The target is the propionyl-CoA carboxylase regulator from Mycobacteriaceae.

Target sequence: MRNTRREWDRTVTIDENAIQMRLGANIKACREKLGLAQTTLGERSGIHRTYINQLENGHKNLTVVVLSRLADALGTTPSALTKGILNEEPQDSDTDATG

Starting binder: SQYPGMYYEYDPEYELNELLEEVQNGNVDKDTIDNLAETMKKLAEKGKAREGMKKLKKYVSKKDIMKVFKKMDKKTRKKYKKLYKELSQ

Computed backbone of the complex, before any changes:
Amino acid sequence: MRNTRREWDRTVTIDENAIQMRLGANIKACREKLGLAQTTLGERSGIHRTYINQLENGHKNLTVVVLSRLADALGTTPSALTKGILNEEPQDSDTDATG
Amino acid sequence: SQYPGMYYEYDPEYELNELLEEVQNGNVDKDTIDNLAETMKKLAEKGKAREGMKKLKKYVSKKDIMKVFKKMDKKTRKKYKKLYKELSQ
């Protein structure tokens, strides 16, 4: 039986840039699917449009409160927005017209 | 407020000024066009369409203004196209 002692060590090296990029991409995708401009998301969430632009491009490390405001404004949950941010690459062409 | 650049009460006049500053400082991308269109709609809802159109015309190229109009709903677009003509006299 293999020792799983090292399993938890794999999560010690958190790639902050990758997490911020993936979370920003998830937020942007959700907003665009709803047809919302960044200014509308800002109005609904109470968060500055320029901050929203920066976070969607992966340049901000969101607090849980900011994430929750964005989730509420988008009609979704923090759980949905954080899907796949640790270990998963976005699926290529999953939403293309050919699908 | 502990993060004065992060949280705000929405004001479409302030938002337009910020967007126009970004237009003057860089390239106009799809998000900028979408944000301008929505901000102009909000200004129209507040009875400030004419003031908004004056600023847009002053700082944004005709080409990009047409892109902004294309992103508007039919009613808002018709209103702003009329104002654009009037201000171009």

All structures and binding effects described here are computed predictions rather than measurements.

## Round 1: E22F

E22, in the binder's first helix, forms a salt bridge with target R49. Is E22F predicted to bind less well than the incumbent, here the starting design?

Yes, far less well, and no reliable pose emerges. Phenylalanine cannot pair with arginine's charge, which probably costs an anchor.

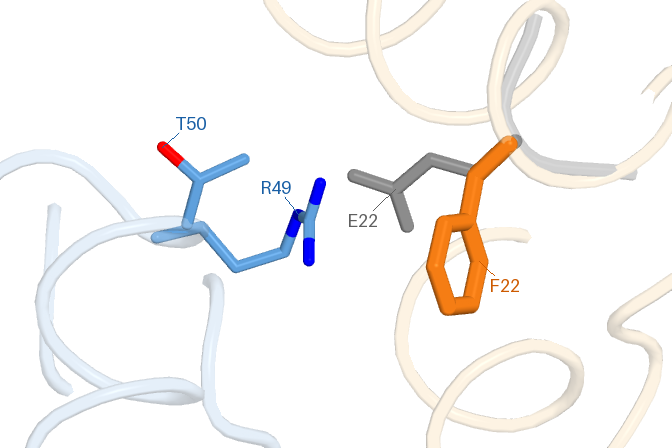
E22F near target R49 and T50, with the old side chain gray, the new one orange and target residues blue. In every panel, a dashed line is a polar contact in that particular model; the text counts only contacts that most of the models share.

## Round 2: G5Q + Y84F

Neither G5, in the binder's N-terminal loop, nor Y84, in its fifth helix, steadily touches the target. Does G5Q + Y84F send predicted binding up or down, or leave it flat?

About flat, so the incumbent stays. Q5 only grazes target H48 and Y51, and F84 has no steady partner.

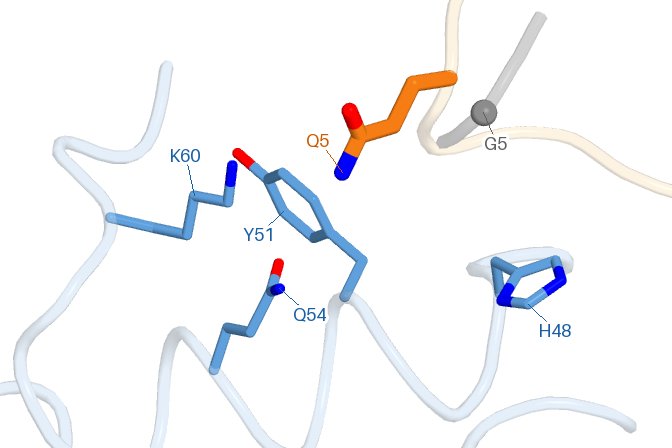
G5Q near target H48, Y51, Q54 and K60.

## Round 3: E22M

Does E22M, replacing the same first-helix partner of target R49, compromise predicted binding?

Yes, severely, leaving no dependable pose. Flexible methionine fares like bulky phenylalanine, suggesting that the missing negative charge matters more than shape.

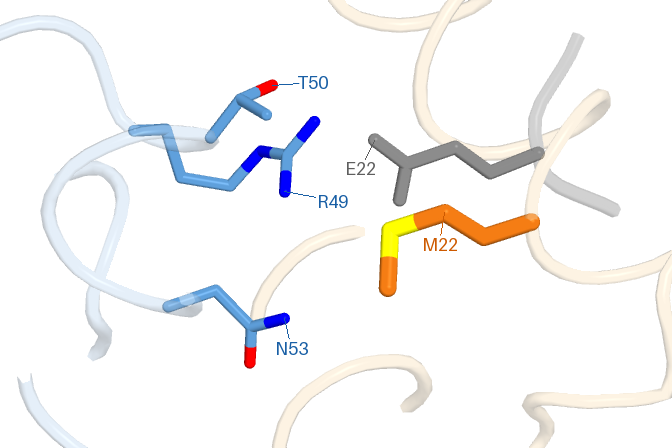
E22M near target R49, T50 and N53.

## Round 4: E38Q

E38, in the binder's second helix, rests against target T39. What is the expected effect of E38Q on affinity?

Nothing discernible, and it is not kept. Similarly sized glutamine preserves the contact, so charge seems dispensable here.

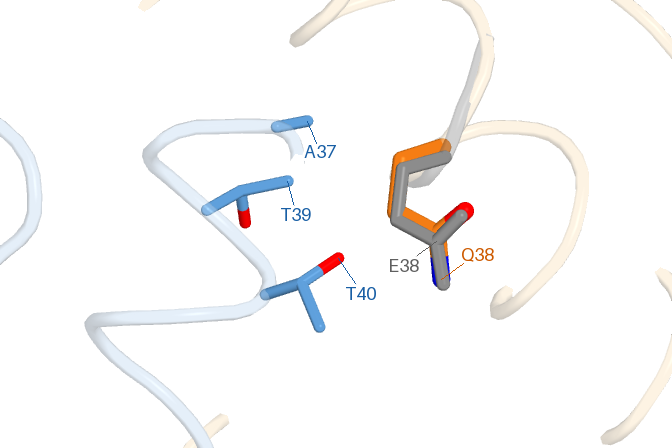
E38Q near target A37, T39 and T40.

## Round 5: E18S + D31I

The binder's first-helix E18 brushes target H48, R49 and T50. Its second-helix D31 forms salt bridges with target K28 and R31 and touches Q38, though it also lies near the like-charged E32 and E56. Is predicted binding gained or reduced with E18S + D31I?

Greatly reduced, with no trustworthy pose. Losing the salt bridges is a plausible cause, but this round cannot separate the mutations.

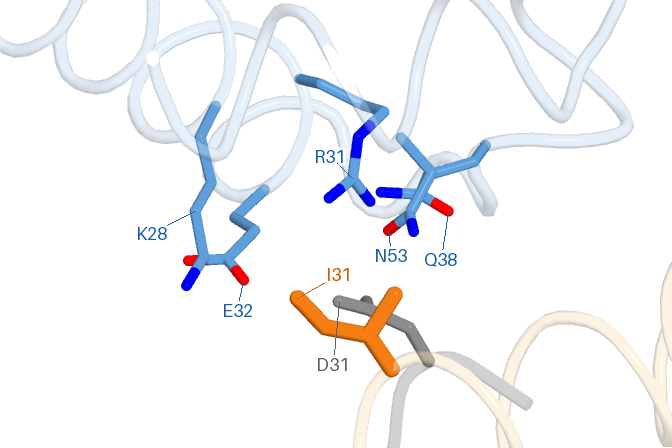
D31I near target K28, R31, E32, Q38 and N53.

## Round 6: Y10N

Binder loop residue Y10 lies against target E43. Should Y10N be considered a predicted downgrade?

Yes, a large one, without a credible pose. Asparagine is probably too small to replace the ring's broad contact.

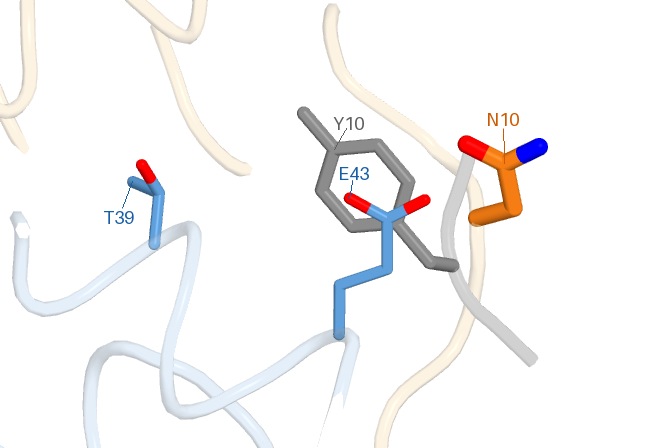
Y10N near target T39 and E43.

## Round 7: D34G + N35K

In the binder's second helix, D34 skims target A37. N35 hydrogen-bonds to the backbone of target Q38 and T39 and to Q38's side chain, and touches R49. Is D34G + N35K expected to bind less well than the incumbent?

Yes, much less well, and the pose becomes uncertain. Lysine may break those bonds and repel target R49, while glycine may loosen the helix; either could be responsible.

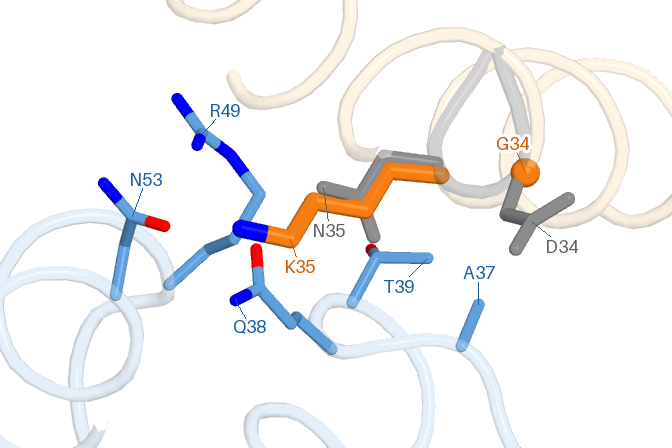
D34G + N35K, laid onto the earlier design's pose, near target A37, Q38, T39, R49 and N53.

## Round 8: Y8Q + Y14E

Binder loop residue Y8 pairs backbones with target G46 and leans on I47 and H48, while first-helix Y14 also touches H48. Does modelled binding go up, go down or stay flat with Y8Q + Y14E?

Up, and this becomes the incumbent. Neither new residue steadily touches the target. Instead, binder G5 pairs backbones with target H48, and binder M6 gains contact with I47 and a backbone hydrogen bond to H48. The loop apparently slides into a better fit, though neither mutation can be credited alone.

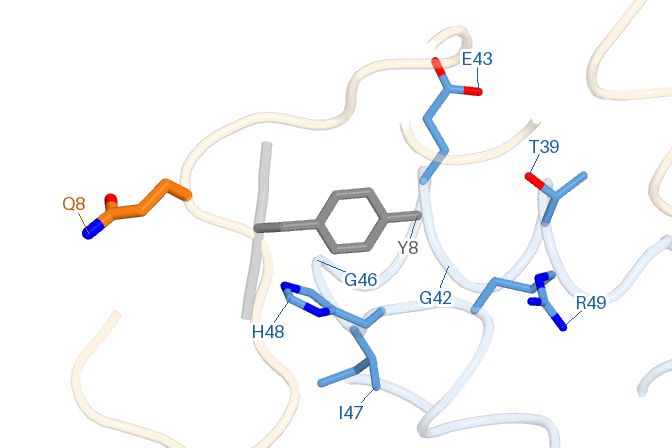
Y8Q near target G46, I47, H48 and their neighbors.

## Round 9: G5Q

Binder G5 now hydrogen-bonds backbone to backbone with target H48. Does G5Q compromise predicted binding?

No, it strengthens it and is carried forward. Q5 keeps that bond and adds side-chain contact with H48. Binder P4 settles against target Y51 and V66, and binder E18 hydrogen-bonds to H48, although some contacts disappear, including binder M6's bond to H48. Unlike in round 2, the loop seems positioned to use the glutamine.

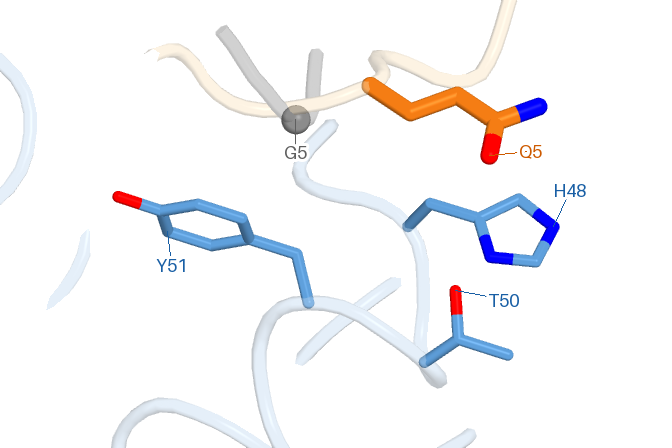
G5Q near target H48, T50 and Y51.

## Round 10: D34P

Binder D34, in the second helix, makes only glancing contact with target A37. How does D34P affect computed affinity?

Not appreciably, so the incumbent stands. Proline likewise skims A37, and new hydrogen bonds, from binder D29 to target N53 and binder D31 to target Q38, bring no clear benefit. Proline often disrupts helices, but may be tolerated this near the helix's start.

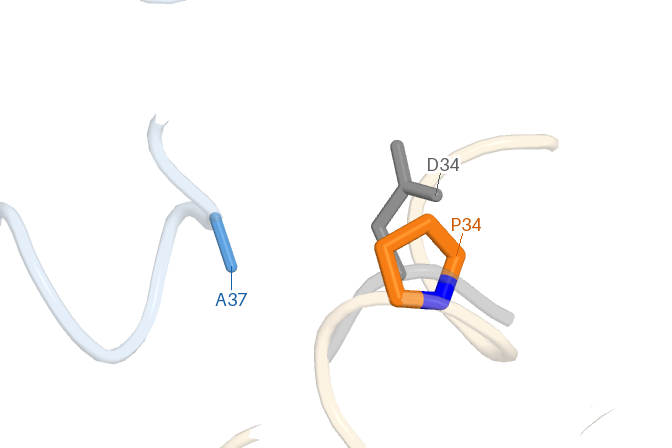
D34P near target A37.

## Round 11: Y7H + N35T

Binder loop residue Y7 now lies against target G42, G46, I47 and H48, hydrogen-bonding to the backbone of G46 and R49. Second-helix N35 still bonds to target Q38 and T39. Does Y7H + N35T gain or lose binding in the prediction?

It loses heavily, yielding no convincing pose. Both replacements are shorter and may fall short of their partners, but their effects cannot be separated.

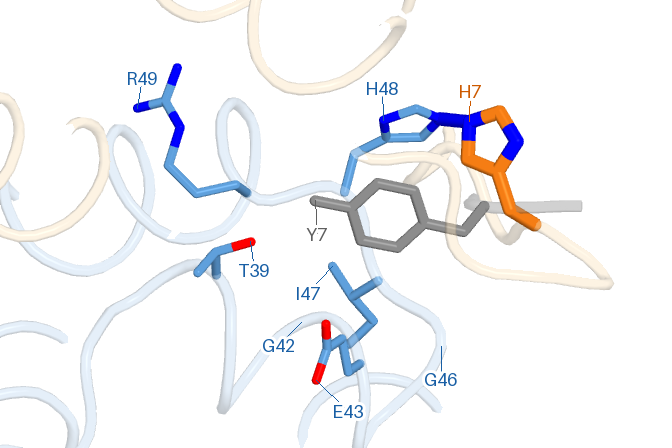
Y7H near target G42, G46, I47, H48 and R49.

## Round 12: E38M

The binder's second-helix E38 now touches target A37 and T39. Is E38M a predicted downgrade from the incumbent?

Yes. Methionine keeps only the T39 contact. Since glutamine was tolerated earlier, this position probably prefers a polar side chain.

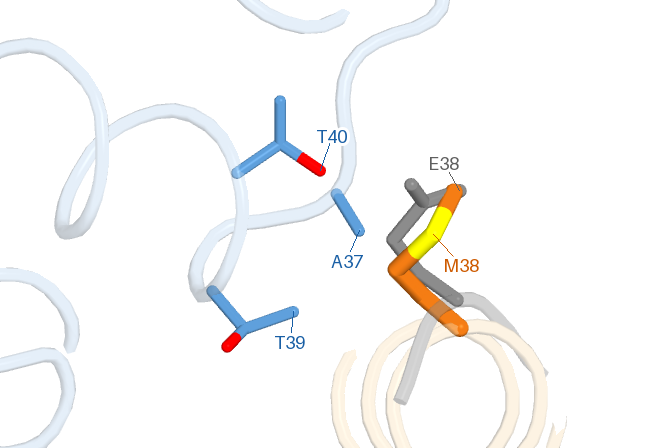
E38M near target A37, T39 and T40.

## Round 13: E18S

The binder's first-helix E18 hydrogen-bonds to target H48. Is E18S predicted to bind less well than the incumbent?

No, it binds better and takes over. S18 hydrogen-bonds to target R49, and binder M6 regains its backbone bond to H48. A small hydroxyl side chain apparently fits well here. This casts suspicion on D31I in round 5, although the background was different.

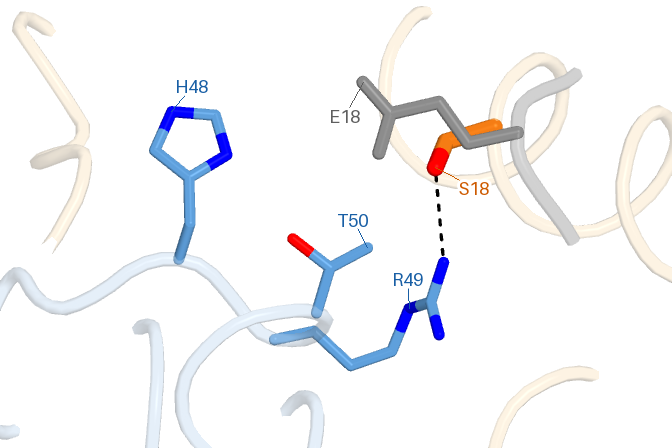
E18S near target H48, R49 and T50.

## Round 14: S18N

With S18N replacing the binder serine that bonds to target R49, is expected binding up, down or flat?

Down, so serine stays. Asparagine merely brushes R49; its larger amide probably cannot adopt the same hydrogen-bond geometry.

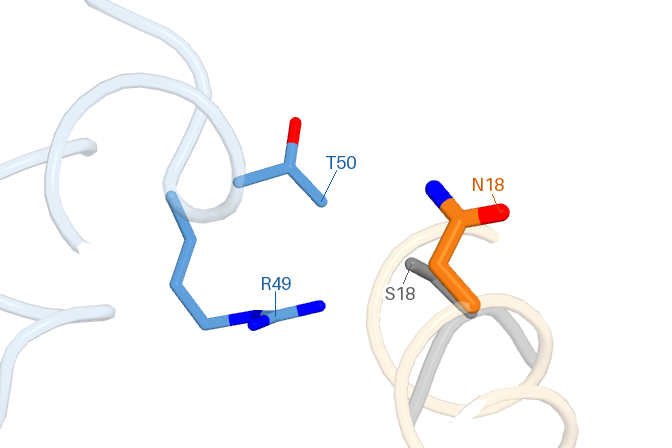
S18N near target R49 and T50.

## Round 15: Q5R

Binder loop residue Q5 pairs backbones with target H48 and rests against it. Does Q5R compromise modelled binding?

No, it remains about the same, and Q5 stays. Arginine keeps both interactions, though binder M6's bond to H48 goes. Side-chain length seems to matter more than charge.

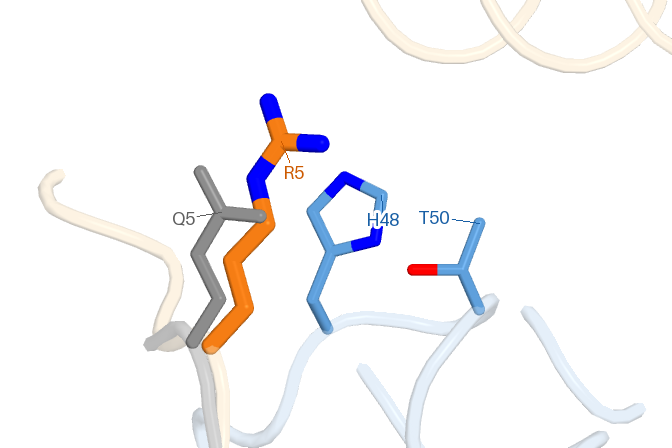
Q5R near target H48 and T50.

## Round 16: Q5S

What does Q5S, shortening that same loop side chain against target H48, do to predicted affinity?

It lowers it sharply, and the pose shifts. S5 hardly reaches H48, and binder M6 takes over the backbone pairing while meeting target Y51 and V66. Binder S1 and Q2 lose their hold on target K60, and Q2 its bond to Y51. A long side chain probably helps hold the loop in register.

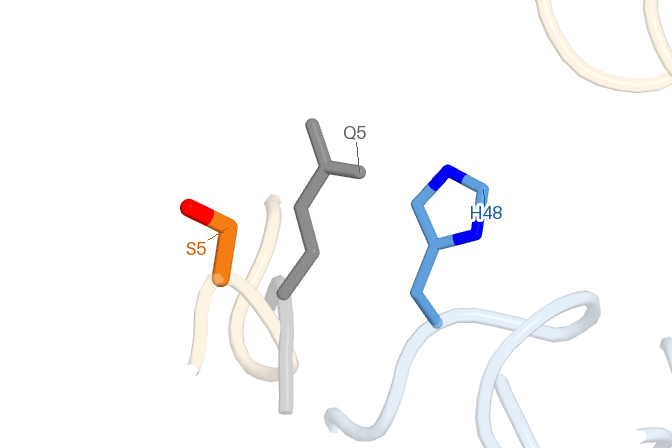
Q5S near target H48.

## Round 17: Y7L + D34E

Binder Y7 spans target G42 and G46 through R49, while second-helix D34 grazes target A37. Is predicted binding gained or reduced with Y7L + D34E?

Much reduced, and the pair is dropped. L7 keeps contact with target G46, I47 and H48, but loses G42 and the bond to R49's backbone. E34 only brushes target R31 and A37. Binder S1 and Q2 again release target K60 and Y51. Because position 34 tolerated proline, losing tyrosine is the likelier cause, though it is not isolated.

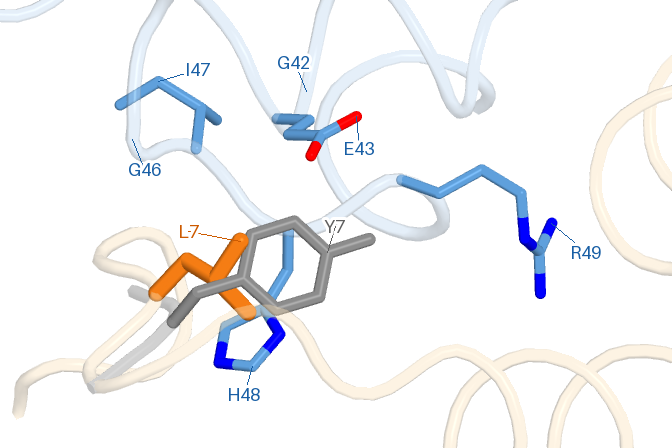
Y7L near target G42, E43, G46, I47, H48 and R49.

## What the target wants

The best design carries G5Q + Y8Q + Y14E + E18S. It is predicted to bind far better than the start, with a confidently modelled interface.

Final binder: SQYPQMYQEYDPEEELNSLLEEVQNGNVDKDTIDNLAETMKKLAEKGKAREGMKKLKKYVSKKDIMKVFKKMDKKTRKKYKKLYKELSQ

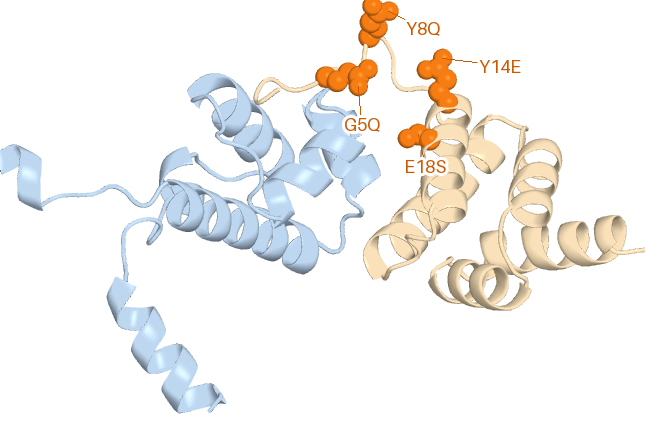
The final complex, with the target pale blue, the binder pale orange and side chains that differ from the start as orange spheres.

The predictions favor an N-terminal binder loop that pairs backbones with target G46 and H48 and reaches Y51 and K60. That loop does best with a long side chain, glutamine or arginine, at position 5, and tyrosines at 7 and 10. Replacing the tyrosines at 8 and 14 together with polar residues appears to help it settle.

Around target R49, the models favor an acidic binder residue at 22 and a small serine at 18, alongside binder E15's untested salt bridge. In the second helix, they favor a polar residue at 38 and keeping D31 opposite target K28 and R31 and N35 beside target Q38 and T39, although D31 and N35, like Y7, were changed only in pairs. Binder position 34 looks more forgiving.

The changes to avoid, on these predictions, are hydrophobic replacements at binder positions 22 and 38, asparagine at 18, and shorter side chains at 5, 10 and probably 7.